The target is a DUF6233 domain-containing protein from Streptomycetaceae.

Target sequence: MPTERVGVAPAWKIEERVYFTDDVGAARVVHRGHCHANRDHARPATTEQARAVLERADAAACQVCRPDRPLRSAP

Starting nanobody, numbered sequentially: QVQLQESGGGLVQAGGSLRLSCAASGNIISTNTMGWYRQAPGKEREFVAAISILDKTFYADSVKGRFTISRDNAKNTVYLQMNSLKPEDTAVYYCASTPYSYWGQGTQVTVSS

Folding the sequences together gives this model.
Amino acid sequence: MPTERVGVAPAWKIEERVYFTDDVGAARVVHRGHCHANRDHARPATTEQARAVLERADAAACQVCRPDRPLRSAP
Amino acid sequence: QVQLQESGGGLVQAGGSLRLSCAASGNIISTNTMGWYRQAPGKEREFVAAISILDKTFYADSVKGRFTISRDNAKNTVYLQMNSLKPEDTAVYYCASTPYSYWGQGTQVTVSS
Repeated sequence: MPTERVGVAPAWKIEERVYFTDDVGAARVVHRGHCHANRDHARPATTEQARAVLERADAAACQVCRPDRPLRSAP
Repeated sequence: QVQLQESGGGLVQAGGSLRLSCAASGNIISTNTMGWYRQAPGKEREFVAAISILDKTFYADSVKGRFTISRDNAKNTVYLQMNSLKPEDTAVYYCASTPYSYWGQGTQVTVSS
């Protein structure tokens, strides 16, 4: 059985748009873990997971918390 | 509000080159996947190229090896370098963003034989 461990809050989270479909293709939005700008549930993500999302053709980085800046510059 | 503005279109001979630019307000270029699309008269709009936030690039088969998409986040601008142009590349070229499908007004590219 997996053991839950007390740990550091996630560095990143990924929001998926799931409600009130519009004509714009909804995509995943990456946020910093402390960001309050997500509109729907956001799932915790590792740095590798967040980077993988930002390499997709259908993703965005939150314009409020700007996770793209540290994620672009860290190798 | 985000606005996208294309420039750099024009008339060019087959085999020539053009560089399109797409400028945006609000730093949208650095936080979104950006793409180029084109539409010739009487045809459906077609995908040309895209660049992800971490600079992974995607191209339609018809332009691979001839066109290069790039992004300059400091200038908040996306480019499409078009080399070895052919008459079938004649179209209005549009810049667009994701997740919101903001679109520019388009810039005409005409390739004469």

All structures here were computed, and each reported change in binding comes from a model's assessment of the predicted interface rather than from an experiment.

The first variant made three changes to the starting design, which served as the reference: G26->D in CDR1, and S52->D and L54->N in CDR2. G26 had no steady contact. S52 hydrogen-bonded to the backbone of target L54 and lay against E55, while the binder's own L54 sat among target R51, L54, E55 and R72. The variant ranked far lower, and the model could not place it reliably. An aspartate beside target E55 and the loss of a nonpolar leucine were both plausible causes.

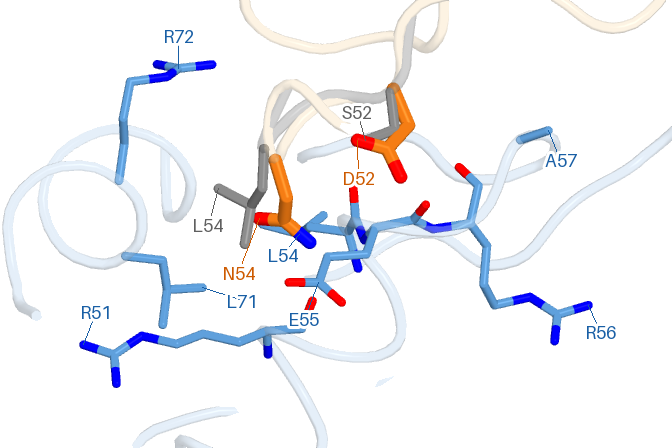
L54->N and S52->D overlaid on the earlier pose near target R51, L54, E55 and R72, with old side chains in gray, new ones in orange and target residues in blue. The close-ups each come from a single predicted structure, whose polar contacts are dashed; the text counts only contacts that most of the models share.

L54->K then changed the binder's leucine alone, where it met the target's helical residues and formed a backbone hydrogen bond with target L54. This was predicted to weaken binding sharply, and no dependable pose emerged. Lysine might have paired with target E55, but it also brought positive charge toward R51 and R72. The site probably suited leucine because it could nestle against their nonpolar stems.

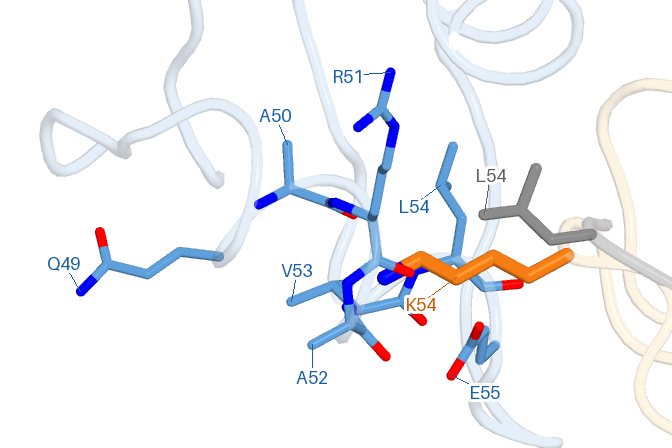
L54->K overlaid on the earlier pose beside target R51, L54 and E55.

Next came S30->W, T31->V and L54->V. Binder S30 hydrogen-bonded to target R66 and, through its backbone, to R72. T31 paired its backbone with target A61, hydrogen-bonded to Q63 and touched R66. The result was expected to be a much weaker binder, with an uncertain position on the target. Valine lacks threonine's hydroxyl and leucine's reach, and tryptophan is bulky, so any of the three could have contributed.

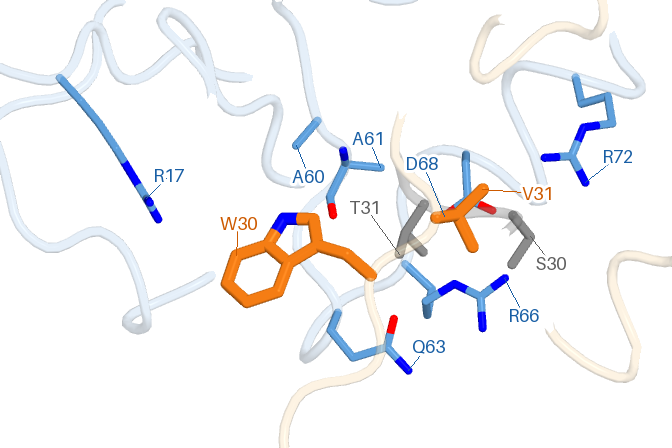
T31->V and S30->W with target A61, Q63, R66 and R72.

In CDR3, T98->E replaced a threonine that rested against target D58. The variant ranked lower. The glutamate only grazed target A57, A59 and A60, and the D58 contact was gone, possibly because the two acidic side chains repelled each other.

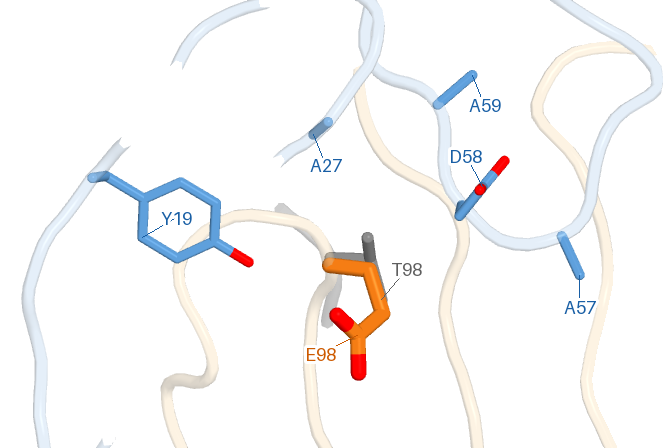
T98->E near target A57, D58 and A59.

Another variant combined S30->E, N32->Y and S52->D. The binder's serines made hydrogen bonds to target R66 and the L54 backbone, respectively, while N32 lightly brushed A59, A60 and Q63. Predicted affinity fell steeply, and the complex could not be modelled with confidence. As in the first variant, an aspartate near target E55 was a suspect, though its effect was not isolated.

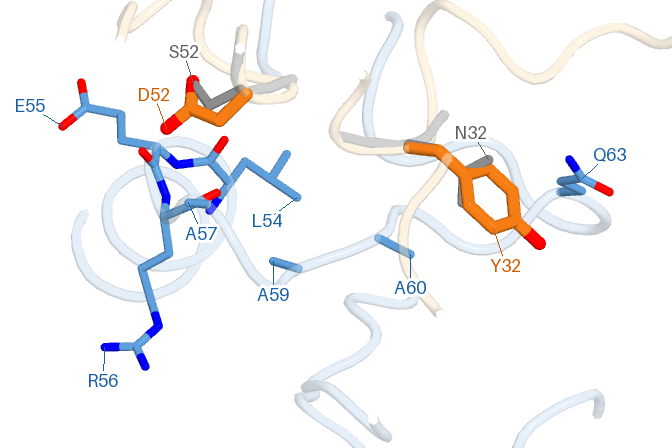
N32->Y and S52->D overlaid on the earlier pose near target E55, A59, A60 and Q63.

S30->Y, S52->Y and I53->W put aromatic rings at both serine sites and in the middle of CDR2. There, binder I53 lay against target L54, A60 and A61, with backbone hydrogen bonds to L54 and R72. The combination ranked far below the reference and had no clear binding mode. Large rings may have held the loops too far away for their backbone hydrogen bonds to form.

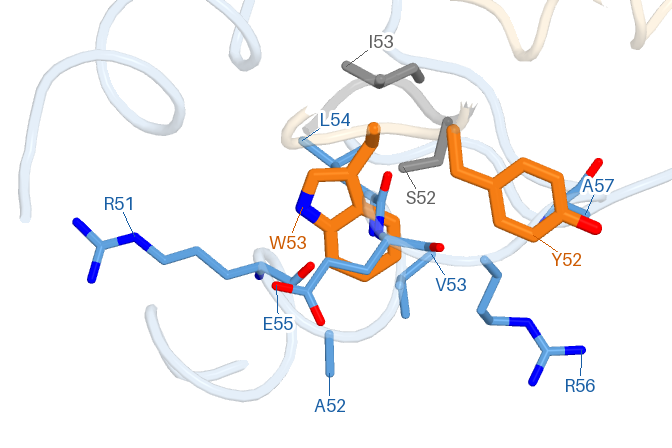
I53->W and S52->Y overlaid on the earlier pose beside target L54, E55 and R56.

N27->D, I53->F and T98->P touched all three CDRs. Binder N27 made only glancing contact with target R66, I53 occupied the nonpolar patch around L54 and A60, and T98 met D58. Together the changes were expected to reduce affinity greatly, and the pose was unresolved. Phenylalanine kept position 53 hydrophobic but may have been too large, although the other changes could also have been responsible.

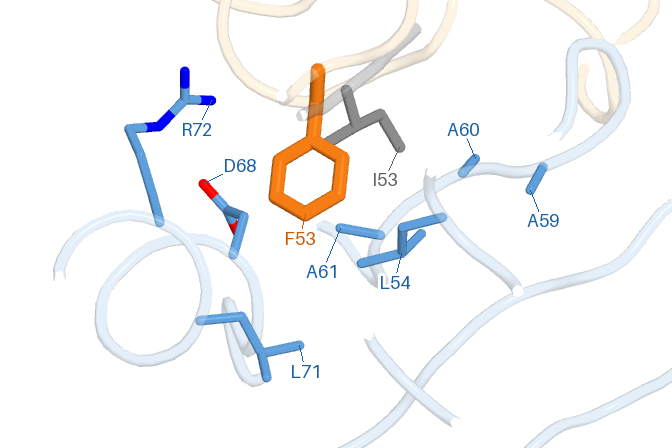
I53->F among target L54, A60, A61 and R72.

The next set was I28->Y, T31->F and L54->Q. Binder I28 just reached target Q63, whereas T31 was hydrogen-bonded to A61 and Q63, and L54 lay between the target's R51 and R72. A much weaker binder was predicted, without a trustworthy structure. The variant removed threonine's hydroxyl and made the leucine site polar, so it probably disturbed CDR1 and CDR2 at once.

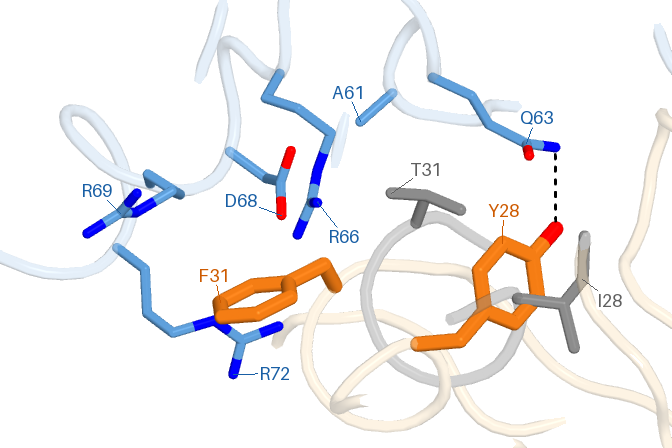
T31->F and I28->Y near target A61, Q63 and R66.

N27->L, I53->E and Y100->K were tried together. Binder N27 skimmed target R66, I53 covered L54 and the neighboring alanines, and Y100 in CDR3 leaned on V24. This variant ranked far lower, and the model found no convincing placement. Burying glutamate's charge against a nonpolar patch would be costly, which offered one possible explanation.

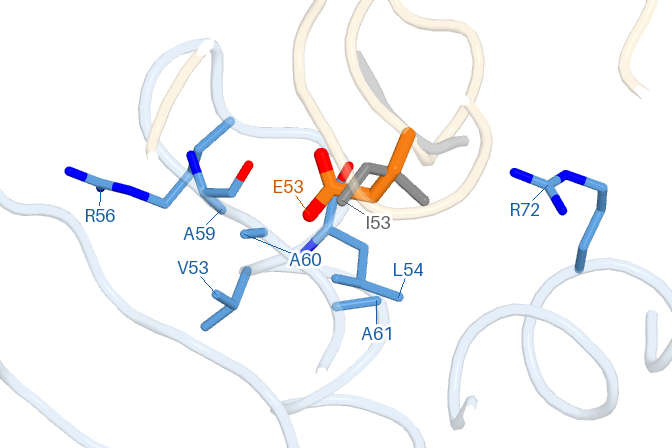
I53->E overlaid on the earlier pose near target L54, A60, A61 and R72.

G26->M, S52->T and L54->Y altered the binder's contact-free glycine and the two CDR2 residues that met target L54 and E55. They were predicted to weaken binding substantially, again leaving the pose uncertain. Threonine retained a hydroxyl but added a methyl group, and tyrosine added considerable bulk, so crowding around CDR2 may have been the problem.

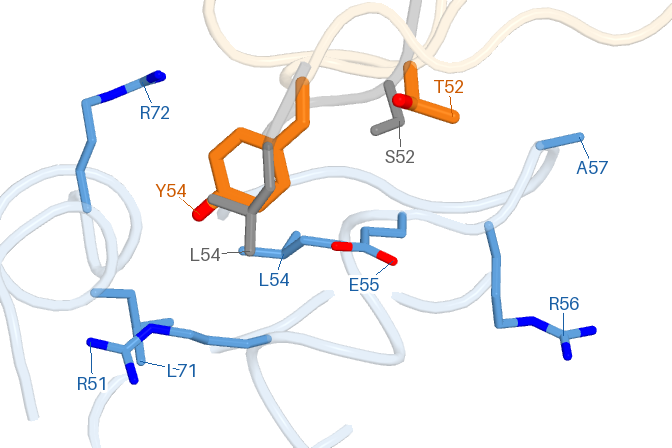
L54->Y and S52->T with target R51, L54, E55 and R72.

I28->L, T33->P and Y100->N came next. Binder I28 was marginally in touch with target Q63, and Y100 contacted V24. T33, in CDR1, touched A57 and hydrogen-bonded to the backbone at R56 and A59. The variant was expected to enhance affinity and became the new reference.

Binder P33 gave up those hydrogen bonds and settled against target A57, D58 and A59. L28 still only brushed Q63, and N100 made faint contact with G25. Proline may have stiffened CDR1 while fitting the alanine-rich surface, but the gain could only be credited to the three changes together.

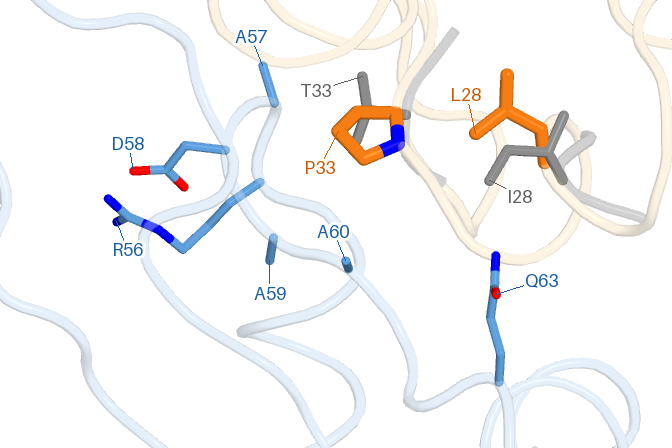
T33->P and I28->L with target A57, D58, A59 and Q63.

On this new background, P99->V replaced a CDR3 proline that touched target V24. Predicted binding was essentially unchanged, so the proline stayed. Valine contacted target G25, A26 and D58 and formed a backbone hydrogen bond with A26. Those additions may have been offset by the loss of proline's rigidity.

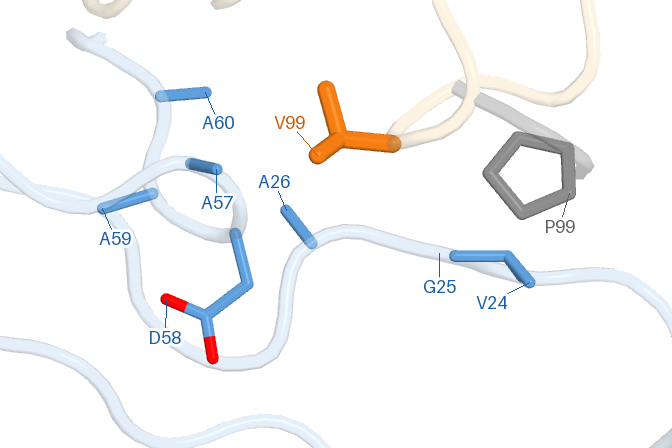
P99->V near target V24, G25, A26 and D58, with the old binder overlaid on the new pose.

N32->G removed a CDR1 side chain that had only slight contact with target A60 and Q63. The variant ranked lower. Glycine grazed target A59 and A60, and binder S101 gained a hydrogen bond to the V24 backbone. However, binder T31 lost its packing against target A61, and binder L54 lost its backbone bond to target L54. The asparagine probably helped shape the loop, which a flexible glycine did less well.

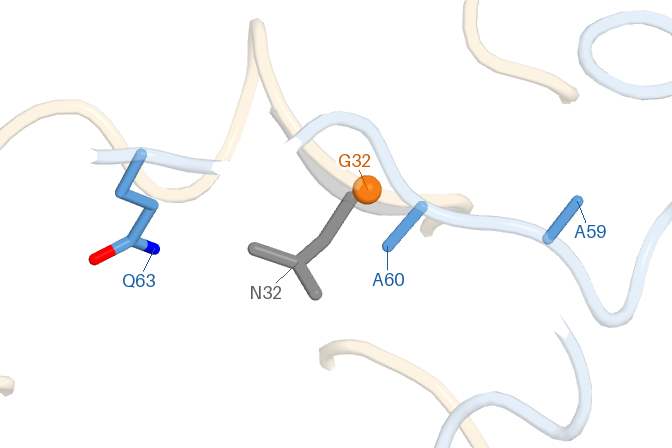
N32->G beside target A59, A60 and Q63.

S30->P changed the binder serine that hydrogen-bonded to target R66 and, by its backbone, to R72. It ranked about level with the reference and was not kept. Proline retained the R72 bond but lost the one to R66. Elsewhere, binder N27 left target R66 and binder K56 met E55. The serine's hydroxyl therefore appeared dispensable, at least when the replacement was compact.

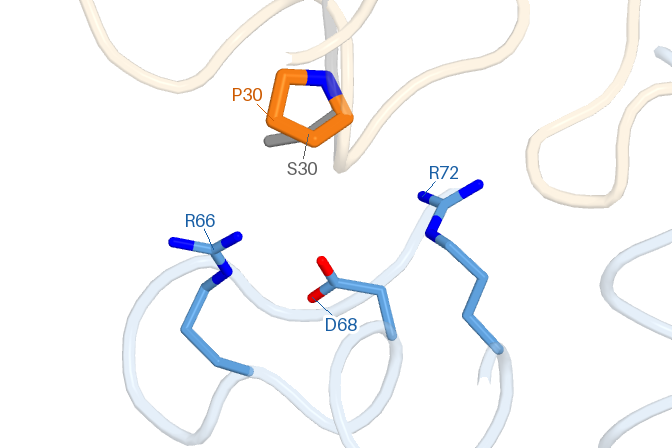
S30->P with target R66, D68 and R72.

I53->V trimmed a single carbon from the CDR2 residue lying against target L54, A60 and A61. This was predicted to strengthen binding, and the variant became the reference. Valine kept the backbone bonds to target L54 and R72 and the packing against L54 and A60, but no longer reached A61. Binder K56 gained contact with target E55, while N27 lost R66. Because those same shifts had accompanied S30->P without benefit, a likelier explanation was that the smaller side chain let CDR2 sit more comfortably.

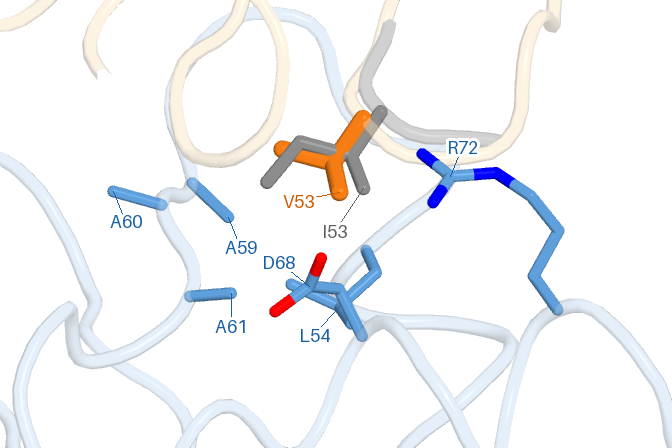
I53->V among target L54, A60, A61 and R72.

P33->R exchanged the binder proline, now resting along target A57 to A60, for a long, positively charged residue. The result was expected to be a weaker binder. Arginine kept only the A57 contact and formed no salt bridge with D58. Binder S52 gained a hydrogen bond to target E55, and L54 and P99 picked up L71 and G25, respectively. Yet binder S52 and V53 both lost their bonds to the target L54 backbone, and V53 left A60. The larger residue seemed to have nudged CDR2 out of position.

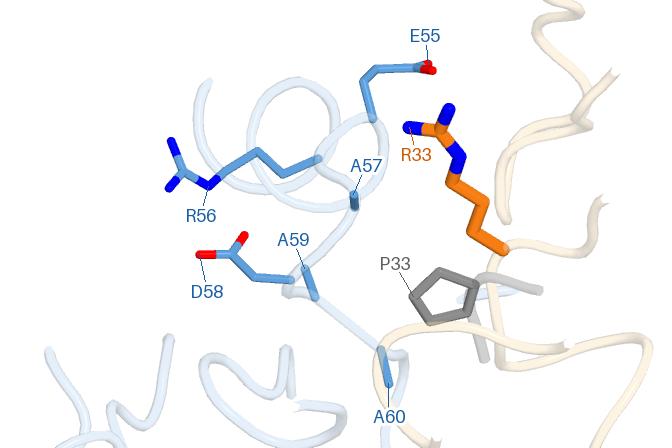
P33->R beside target A57, D58, A59 and A60.

S30->R, P33->K and L54->F changed the binder's contacts with target R66, the A57 to A60 stretch, and the helical surface around R51. The variant ranked far lower and could not be positioned reliably. Arginine may have been repelled by target R66, lysine resembled the arginine just tried at position 33, and phenylalanine may have overfilled the leucine's site. Their effects could not be separated.

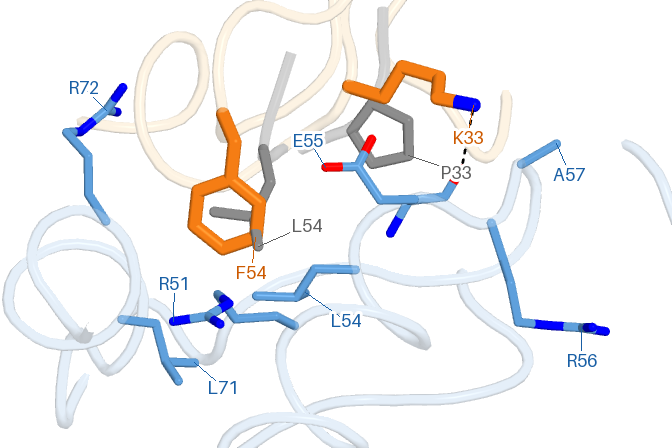
L54->F and P33->K with target R51, L54, E55, A57 and R72.

S52->G removed the binder side chain that lay against target E55, at a position hydrogen-bonded to the backbone of L54 and E55. This was expected to reduce affinity. Glycine made only faint contact with target L54, E55 and R56, and the hydrogen bonds disappeared. Serine's small hydroxyl probably helped fasten CDR2 to the end of the target helix.

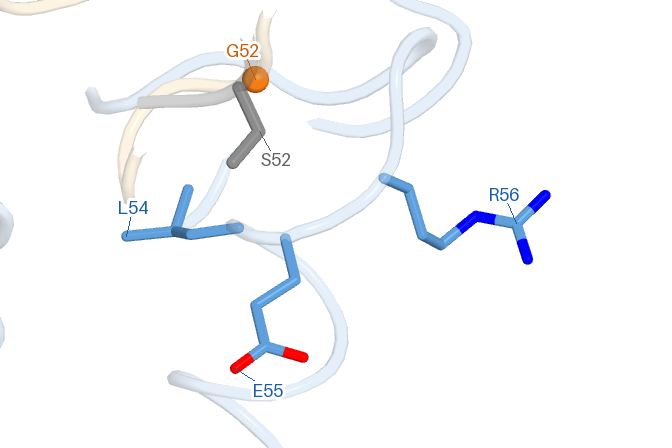
S52->G near target L54, E55 and R56.

V53->R replaced the binder valine that sat against target L54 and A60 and bonded through its backbone to L54 and R72. A large drop in binding was predicted, and no credible pose remained. As a lone change, it pointed directly to position 53, where a long, charged side chain probably could not fit a small nonpolar site next to target R72.

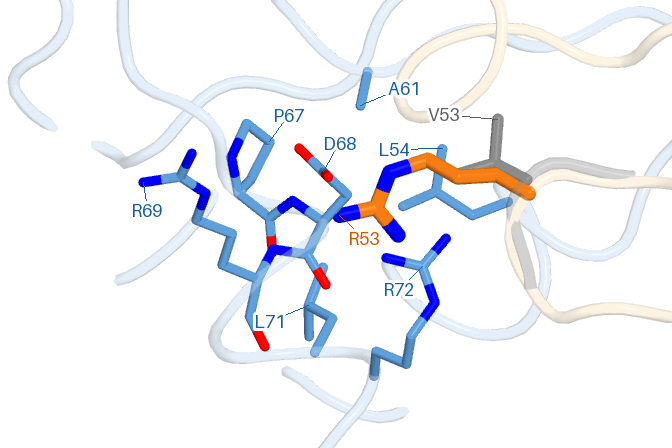
V53->R overlaid on the earlier pose near target L54, A61, D68 and R72.

The best design overall carried I28->L, T33->P, I53->V and Y100->N. It ranked far above the starting nanobody, although its predicted interface was only moderately confident.

Final sequence: QVQLQESGGGLVQAGGSLRLSCAASGNLISTNPMGWYRQAPGKEREFVAAISVLDKTFYADSVKGRFTISRDNAKNTVYLQMNSLKPEDTAVYYCASTPNSYWGQGTQVTVSS

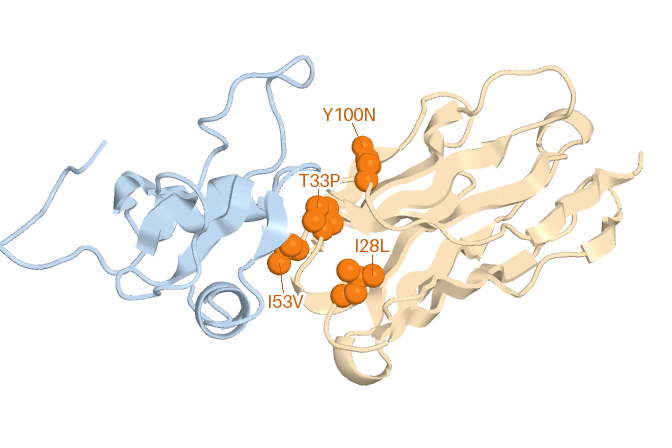
The final complex, with the target in pale blue, the binder in pale orange and the side chains that differ from the start as orange spheres.

For this target, the predictions favored compact side chains that kept CDR1 and CDR2 close to the backbone from target L54 to A61. In the binder's CDR2, that meant a small hydrogen-bonding serine at 52, a small hydrophobic residue at 53, with valine ahead of isoleucine, and leucine at 54 against target R51, L54, E55 and R72. Every variant that replaced this leucine ranked far lower, though only lysine was tested alone. Binder K56 and F58 added contacts with target E55 and A57 but were never varied.

In CDR1, the favored design kept T31 bonded to target A61 and Q63, had proline rather than a long basic residue at 33, and retained asparagine over glycine at 32. Binder positions 30 and 99 tolerated proline and valine, respectively, with no predicted gain. The predictions argued against positive charge at binder positions 33, 53 and 54, an acid at 98 near target D58, and glycine at 52. Aromatic replacements in CDR1 and CDR2 also fared poorly, though they were only ever tried alongside other changes.